# Nanobody design against the Sphingomonas flagellar protein FliL

A leucine in a proline-containing loop marked the site on the target, the flagellar protein FliL from Sphingomonas. Every statement about binding here, whether structure or outcome, came from computation rather than measurement.

Target sequence: MRRSLLRALLPLVLVAADRGADIRGYITDRPIVYVDPIELPLFEGGTISGRMRVRLALQASDSNGALRLYQQRPEARSALLIALIDFDRAECGPLAPINAERMSGVLNRAMQRTGMSDARQVLILEVTSEPI

Starting nanobody: QVQLQESGGGLVQAGGSLRLTCALSERTSNLYAVGWFRQPPGKEREFVASLYWSSGNPHYTDSVKGRFTISRDNAENTLYLQMNSLKTEDTAVYYCAARSRSRGSDYGRIDYWGQGTQVTVSS

Folding the sequences together gives this model.
Amino acid sequence: MRRSLLRALLPLVLVAADRGADIRGYITDRPIVYVDPIELPLFEGGTISGRMRVRLALQASDSNGALRLYQQRPEARSALLIALIDFDRAECGPLAPINAERMSGVLNRAMQRTGMSDARQVLILEVTSEPI
Amino acid sequence: QVQLQESGGGLVQAGGSLRLTCALSERTSNLYAVGWFRQPPGKEREFVASLYWSSGNPHYTDSVKGRFTISRDNAENTLYLQMNSLKTEDTAVYYCAARSRSRGSDYGRIDYWGQGTQVTVSS
Repeated sequence: MRRSLLRALLPLVLVAADRGADIRGYITDRPIVYVDPIELPLFEGGTISGRMRVRLALQASDSNGALRLYQQRPEARSALLIALIDFDRAECGPLAPINAERMSGVLNRAMQRTGMSDARQVLILEVTSEPI
Repeated sequence: QVQLQESGGGLVQAGGSLRLTCALSERTSNLYAVGWFRQPPGKEREFVASLYWSSGNPHYTDSVKGRFTISRDNAENTLYLQMNSLKTEDTAVYYCAARSRSRGSDYGRIDYWGQGTQVTVSS
């Protein structure tokens, strides 16, 4: 039975998973784990008026921490999604600017509550909206 | 292109009221949201109030909630800001603003600005 397929898949899985760590063999000073984009409806009373799209990343403590965080991405994303739902209800209007300081605080507190100590900081990469 | 023209600014004593008016051009069918910003003396422009153009559902900055009311008149293509219980901190140039429904971009983007109207609240 051939085992070469298993060896080839392991490196590709680490690379294809879009990476908090530099797989090319050097430990980076600030490894990043990207979170899949989060999309939320924007409500205007009981009617959806648009969508908000938020792109986030997690800054890990080190490369080994980034690998652990990578495996926990679904749980991290779920916690960040819940925090964004609450933020969206309280802080968002159609022309009001995003309070980046408040958003960062809410997201970082949500990550702290998970106990994922490898996550040092949530990075807000992009916040966009699209009207309907 | 939407054109915005503010009016109704002036001098008023603290505790008084003013109503600002913003006339919008006939090309309002592509609007997503409209609102009011203000620039206090020596400060950056800040959000005051907005509404979704289709529903009229309003949003306010915390410092004006309960005192200011944004509204519109669809027949007149006119946006209003009713300002009650005015404070000296409300002294600013007030700007009408609008965002079109064109395509997605940075959250809170403003496509069109008026030229501003001065509101001065004396103690």

Residues were numbered sequentially along each chain, not by an antibody scheme. Initially, binder Ala33, Phe37, Phe47, Ser50 and Ile110 surrounded that leucine, FliL Leu95, while CDR3 lay along the target strand carrying Val127 and Ser129. Each mutant was built on and compared with the reference, the best design so far.

## 1. R101L, S105V, Y107F

The R101L/S105V/Y107F mutant was predicted to bind far less tightly than the reference, the starting nanobody. Binder Arg101, Ser105 and Tyr107 had all hydrogen-bonded to the FliL backbone. With more hydrophobic replacements, no reliable pose emerged, and no single mutation could be blamed.

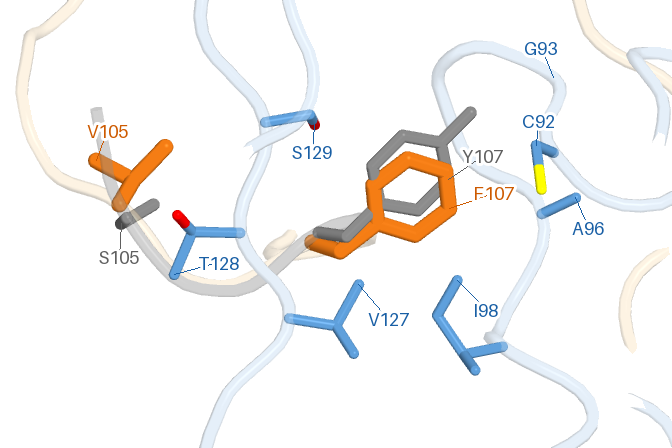
Y107F and S105V near FliL Gly93, Ile98, Val127 and Ser129, with old side chains gray, new ones orange and target residues blue. Each close-up shows one of several predicted models, with close polar atoms joined by dashes; the text follows the consensus of the predictions, so the two can differ.

## 2. R99Y, R101K

R99Y with R101K greatly destabilized the modelled complex. Binder Arg99 had hydrogen-bonded to FliL Ser129, and Arg101 to the target backbone at Ile132. The mutant could not be placed confidently, perhaps because neither replacement offered arginine's several hydrogen-bond donors.

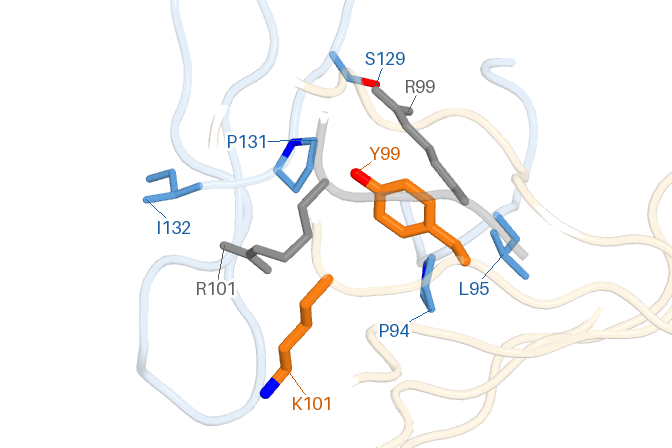
R99Y and R101K beside FliL Pro94, Ser129, Pro131 and Ile132.

## 3. L51I, S55A, S105L

With L51I, S55A and S105L, binding was expected to decrease. Binder Leu51 had only grazed FliL, whereas Ser55 had hydrogen-bonded to target Glu44 and Ser105 to target Ser129. Losing the Ser55 hydroxyl may have mattered, but the new pose was too uncertain to tell.

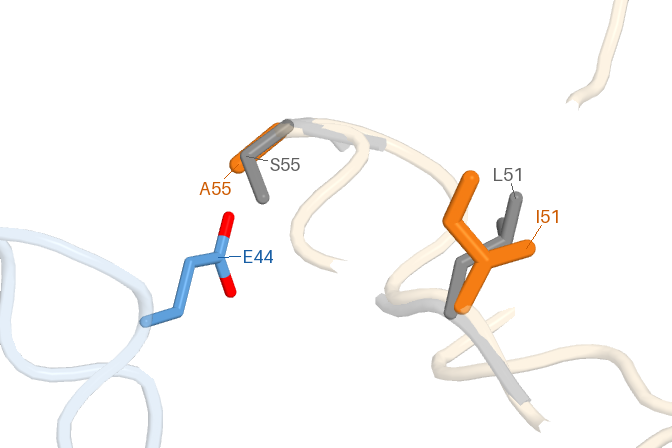
S55A and L51I laid onto the earlier pose, with FliL Glu44.

## 4. G35R, Y107L

In the G35R/Y107L mutant, the predicted interaction was greatly weakened. Binder Gly35 had sat near FliL Leu95, and binder Tyr107 had packed against target Leu42, Met52 and Ile98. No dependable pose remained; crowding by arginine or loss of the ring could have been responsible.

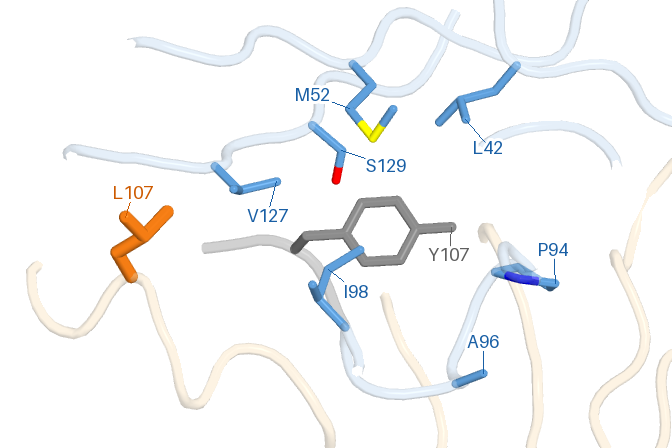
Y107L laid onto the earlier pose among FliL Leu42, Met52, Ile98 and Val127.

## 5. R99K, S105V, I110W

Checked in silico, R99K/S105V/I110W looked like a major downgrade. Binder Arg99 and Ser105 had bonded to FliL Ser129, and Ile110 had rested against target Leu95. Tryptophan may have been too bulky there, though the unresolved pose left the cause open.

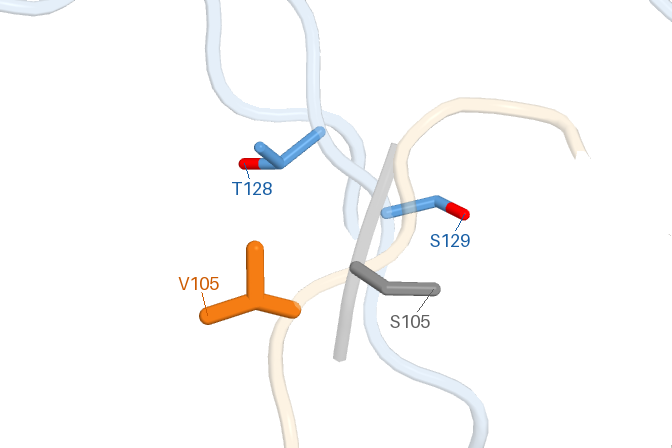
S105V laid onto the earlier pose beside FliL Thr128 and Ser129.

## 6. G104R

G104R seemed to help predicted binding, and the mutant became the reference. Glycine had hardly reached FliL Ser129 and Glu130. Arginine lay along that strand, hydrogen-bonded to target Thr128 and formed a salt bridge with Glu130. These gains apparently outweighed the nearby positive charges of FliL Arg51 and Arg53.

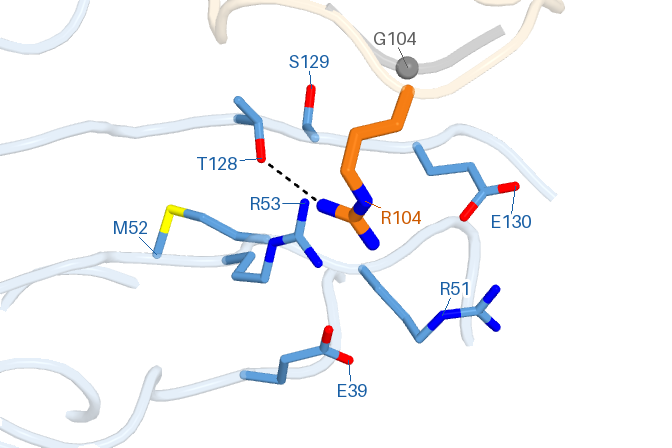
G104R among FliL Arg51, Arg53, Thr128 and Glu130.

## 7. Y52L

The Y52L mutant was predicted to bind far less tightly than the reference. In CDR2, Tyr52 had packed against FliL Glu44 and Pro94 and hydrogen-bonded to the backbone of target Phe43. Leucine gave no trustworthy pose, suggesting that this reference relied on the ring or its hydroxyl.

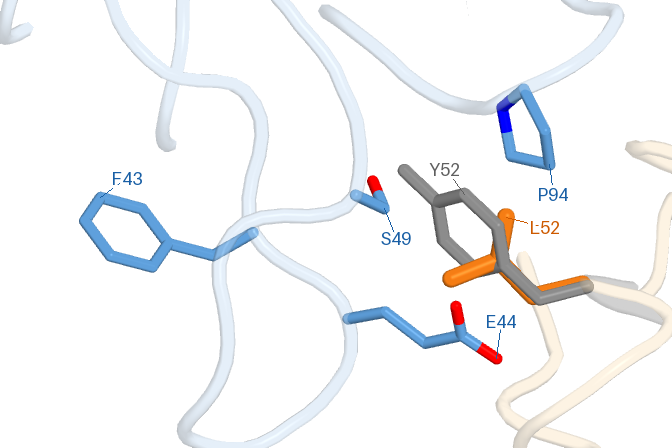
Y52L laid onto the earlier pose near FliL Phe43, Glu44 and Pro94.

## 8. D106M, I110V

D106M with I110V stabilized the modelled complex, and both were carried forward. Binder Asp106 had sat near the similarly charged FliL Glu126; neutral methionine just brushed that strand. Binder Val110 touched target Leu95 less than isoleucine had, while binder Ser50 gained a hydrogen bond to target Pro94. Relief of repulsion was a plausible cause, although neither mutation was tested alone.

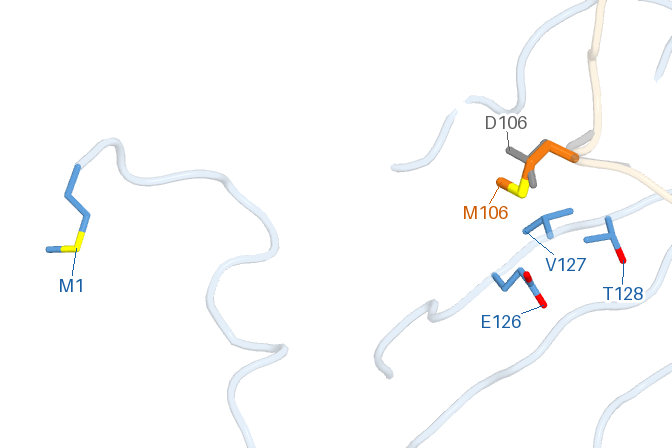
D106M beside FliL Glu126, Val127 and Thr128.

## 9. R101L

With R101L, binding was expected to fall below that of the reference. Arginine had packed against FliL Pro131 and hydrogen-bonded to the Ile132 backbone, whereas leucine scarcely reached either. This end of the target chain probably suited a long hydrogen-bond donor.

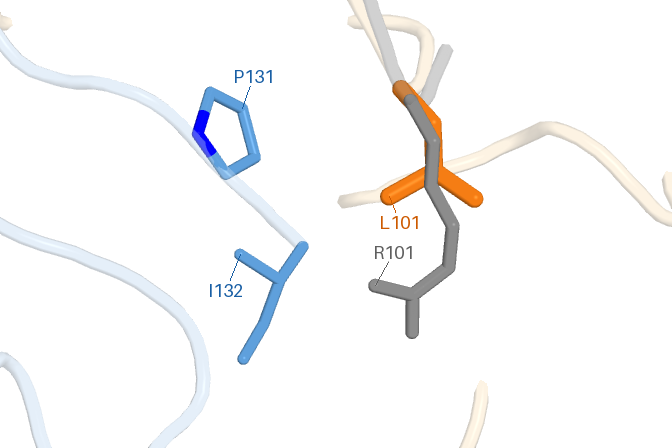
R101L beside FliL Pro131 and Ile132.

## 10. S55H, Y107K

In the S55H/Y107K mutant, the computed interaction was much weaker. The pose shifted, and binder His55 lost serine's hold on FliL Glu44. Binder Lys107 left tyrosine's hydrophobic patch for a salt bridge with target Asp88, which apparently did not make up for the losses.

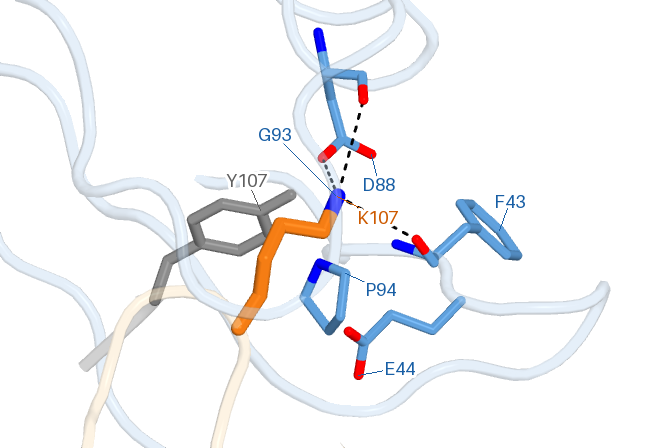
Y107K near FliL Phe43, Glu44 and Asp88, with the old binder laid onto the new pose.

## 11. Y52L, Y107F, G108D

In silico, Y52L/Y107F/G108D looked like an upgrade, and it became the reference. Binder Leu52 kept contact with FliL Glu44 and Pro94, while Asp108, replacing a glycine near target Leu95, found no steady partner. The pose shifted, placing binder Phe107 against target Ile98, Ala100, Ile124 and Val127.

CDR3 appeared to slide by one residue. Its Met106 took over much of tyrosine's former patch, Arg104 paired with the backbone of FliL Ser129, and Arg103 engaged target Glu130. Y52L had fared badly alone, as had Y107F in another combination, so the gain probably depended on the new arrangement and could not be assigned to one mutation.

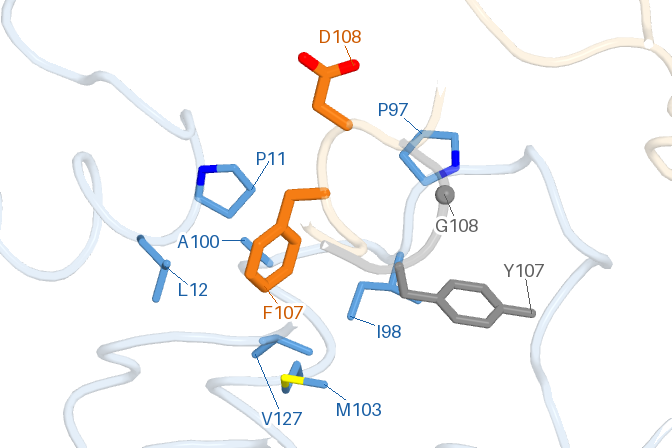
Y107F and G108D with FliL Pro97, Ile98, Ala100 and Val127, the old binder laid onto the new pose.

## 12. A33W, M106Y, R109W

A33W, M106Y and R109W together seemed to hurt predicted binding severely. Binder Ala33 and Arg109 had fitted against FliL Pro94 and Leu95, with the arginine also bonding to that loop's backbone, and Met106 had packed against target Met52 and Ile98. No convincing pose survived, possibly because the aromatic rings overfilled these spaces.

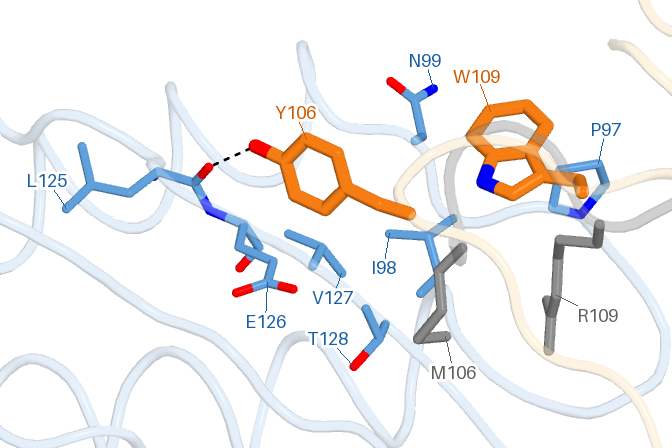
R109W and M106Y with FliL Pro97, Ile98, Glu126 and Val127.

## 13. A33G, A97R, S105N

The A33G/A97R/S105N mutant was expected to bind far less tightly. Binder Ala33 had packed against FliL Pro94 and Leu95, while binder Ala97 and Ser105 had made only glancing contacts. Removing a methyl group or adding a bulky charge near target Leu95 may have been costly, but the complex could not be modelled reliably.

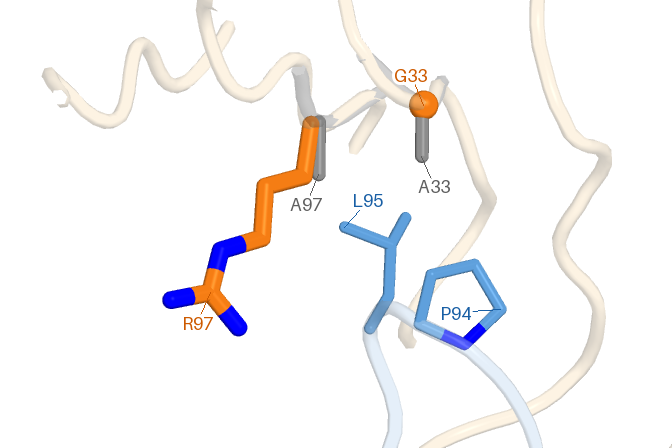
A33G and A97R laid onto the earlier pose beside FliL Pro94 and Leu95.

## 14. F107K

F107K strongly destabilized the predicted complex. Phenylalanine had packed against FliL Ile98, Ala100, Ile124 and Val127, whereas lysine merely skimmed target Pro97. This single mutation suggested that the nonpolar patch was a poor home for a charge.

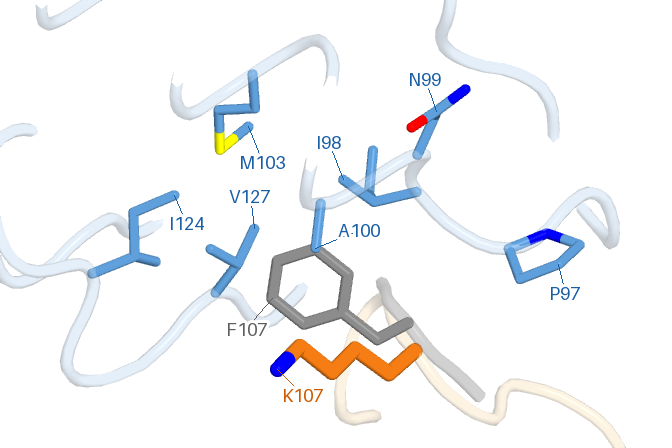
F107K near FliL Pro97, Ile98, Ala100, Ile124 and Val127.

## 15. R104G, F107W

With R104G and F107W, binding was expected to decrease. Binder Gly104 kept the backbone bond to FliL Ser129, and Trp107 kept phenylalanine's partners, so these contacts did not explain the result. Elsewhere, binder Arg99 lost its bond to the backbone of target Ser129 and binder Arg103 its packing against target Thr128, hinting at a looser fit along the strand.

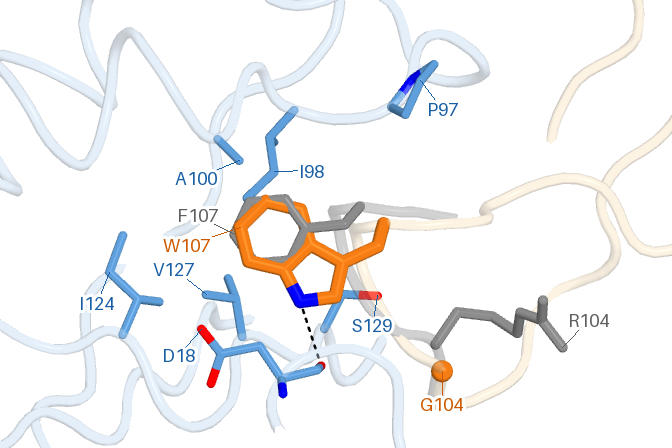
F107W and R104G with FliL Ile98, Ala100, Ile124, Val127 and Ser129.

## 16. Y32T, M106I

In the Y32T/M106I mutant, the modelled interaction was greatly weakened. Binder Tyr32 had packed against FliL Pro94 and Pro131, but threonine only grazed the latter. Binder Ile106 retained methionine's hydrophobic partners but lost target Thr128, Ser129 and the backbone bond with Ile98. The shorter reach of either replacement may have contributed.

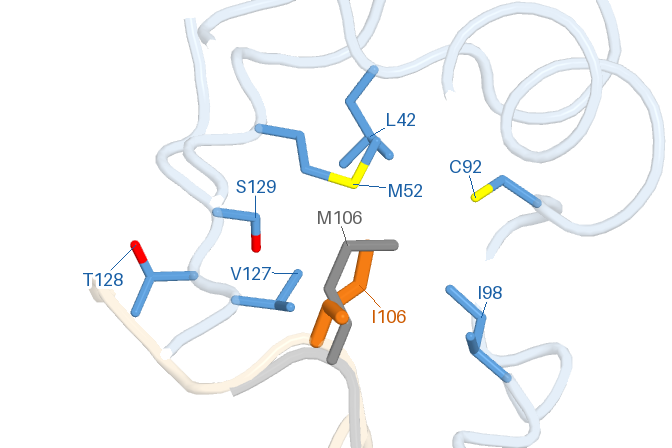
M106I among FliL Met52, Ile98, Val127, Thr128 and Ser129.

## The best design and what the predictions favored

Mutant 11 was the best overall, carrying Y52L, G104R, D106M, Y107F, G108D and I110V. It was predicted to bind far better than the start, with moderate confidence in its interface.

Final sequence: QVQLQESGGGLVQAGGSLRLTCALSERTSNLYAVGWFRQPPGKEREFVASLLWSSGNPHYTDSVKGRFTISRDNAENTLYLQMNSLKTEDTAVYYCAARSRSRRSMFDRVDYWGQGTQVTVSS

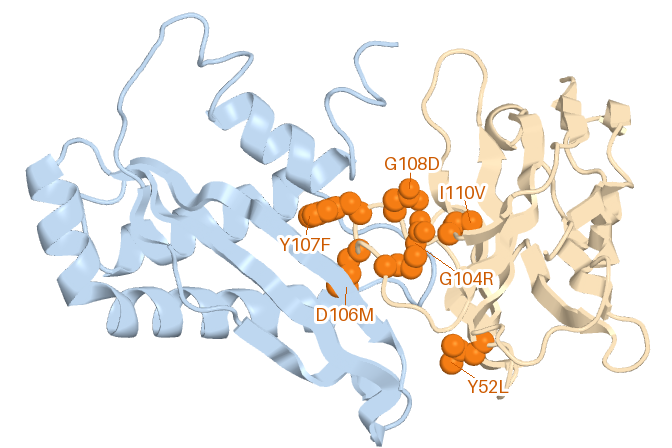
The final complex, with FliL pale blue, the binder pale orange and side chains that differ from the start as orange spheres.

The predictions favored a snug cradle for FliL Pro94 and Leu95, built from binder Tyr32, a small Ala33, Phe37, Phe47 and Ser50. In CDR3, they favored flexible, nonpolar methionine at 106 and phenylalanine at 107, both against the hydrophobic surface around target Ile98 and Val127. Binder arginines supplied the polar contacts: 99 and 109 to the loop backbone, 101 to target Ile132, 103 to target Glu130, and 104, through its backbone, to target Ser129.

They disfavored lysine at binder position 107, leucine at 101 and probably an acid beside FliL Glu126. Combinations that put bulky residues near target Leu95 also fared poorly. Leucine at binder position 52 was tolerated only alongside Y107F and G108D, so side-chain preferences seemed to depend on the pose.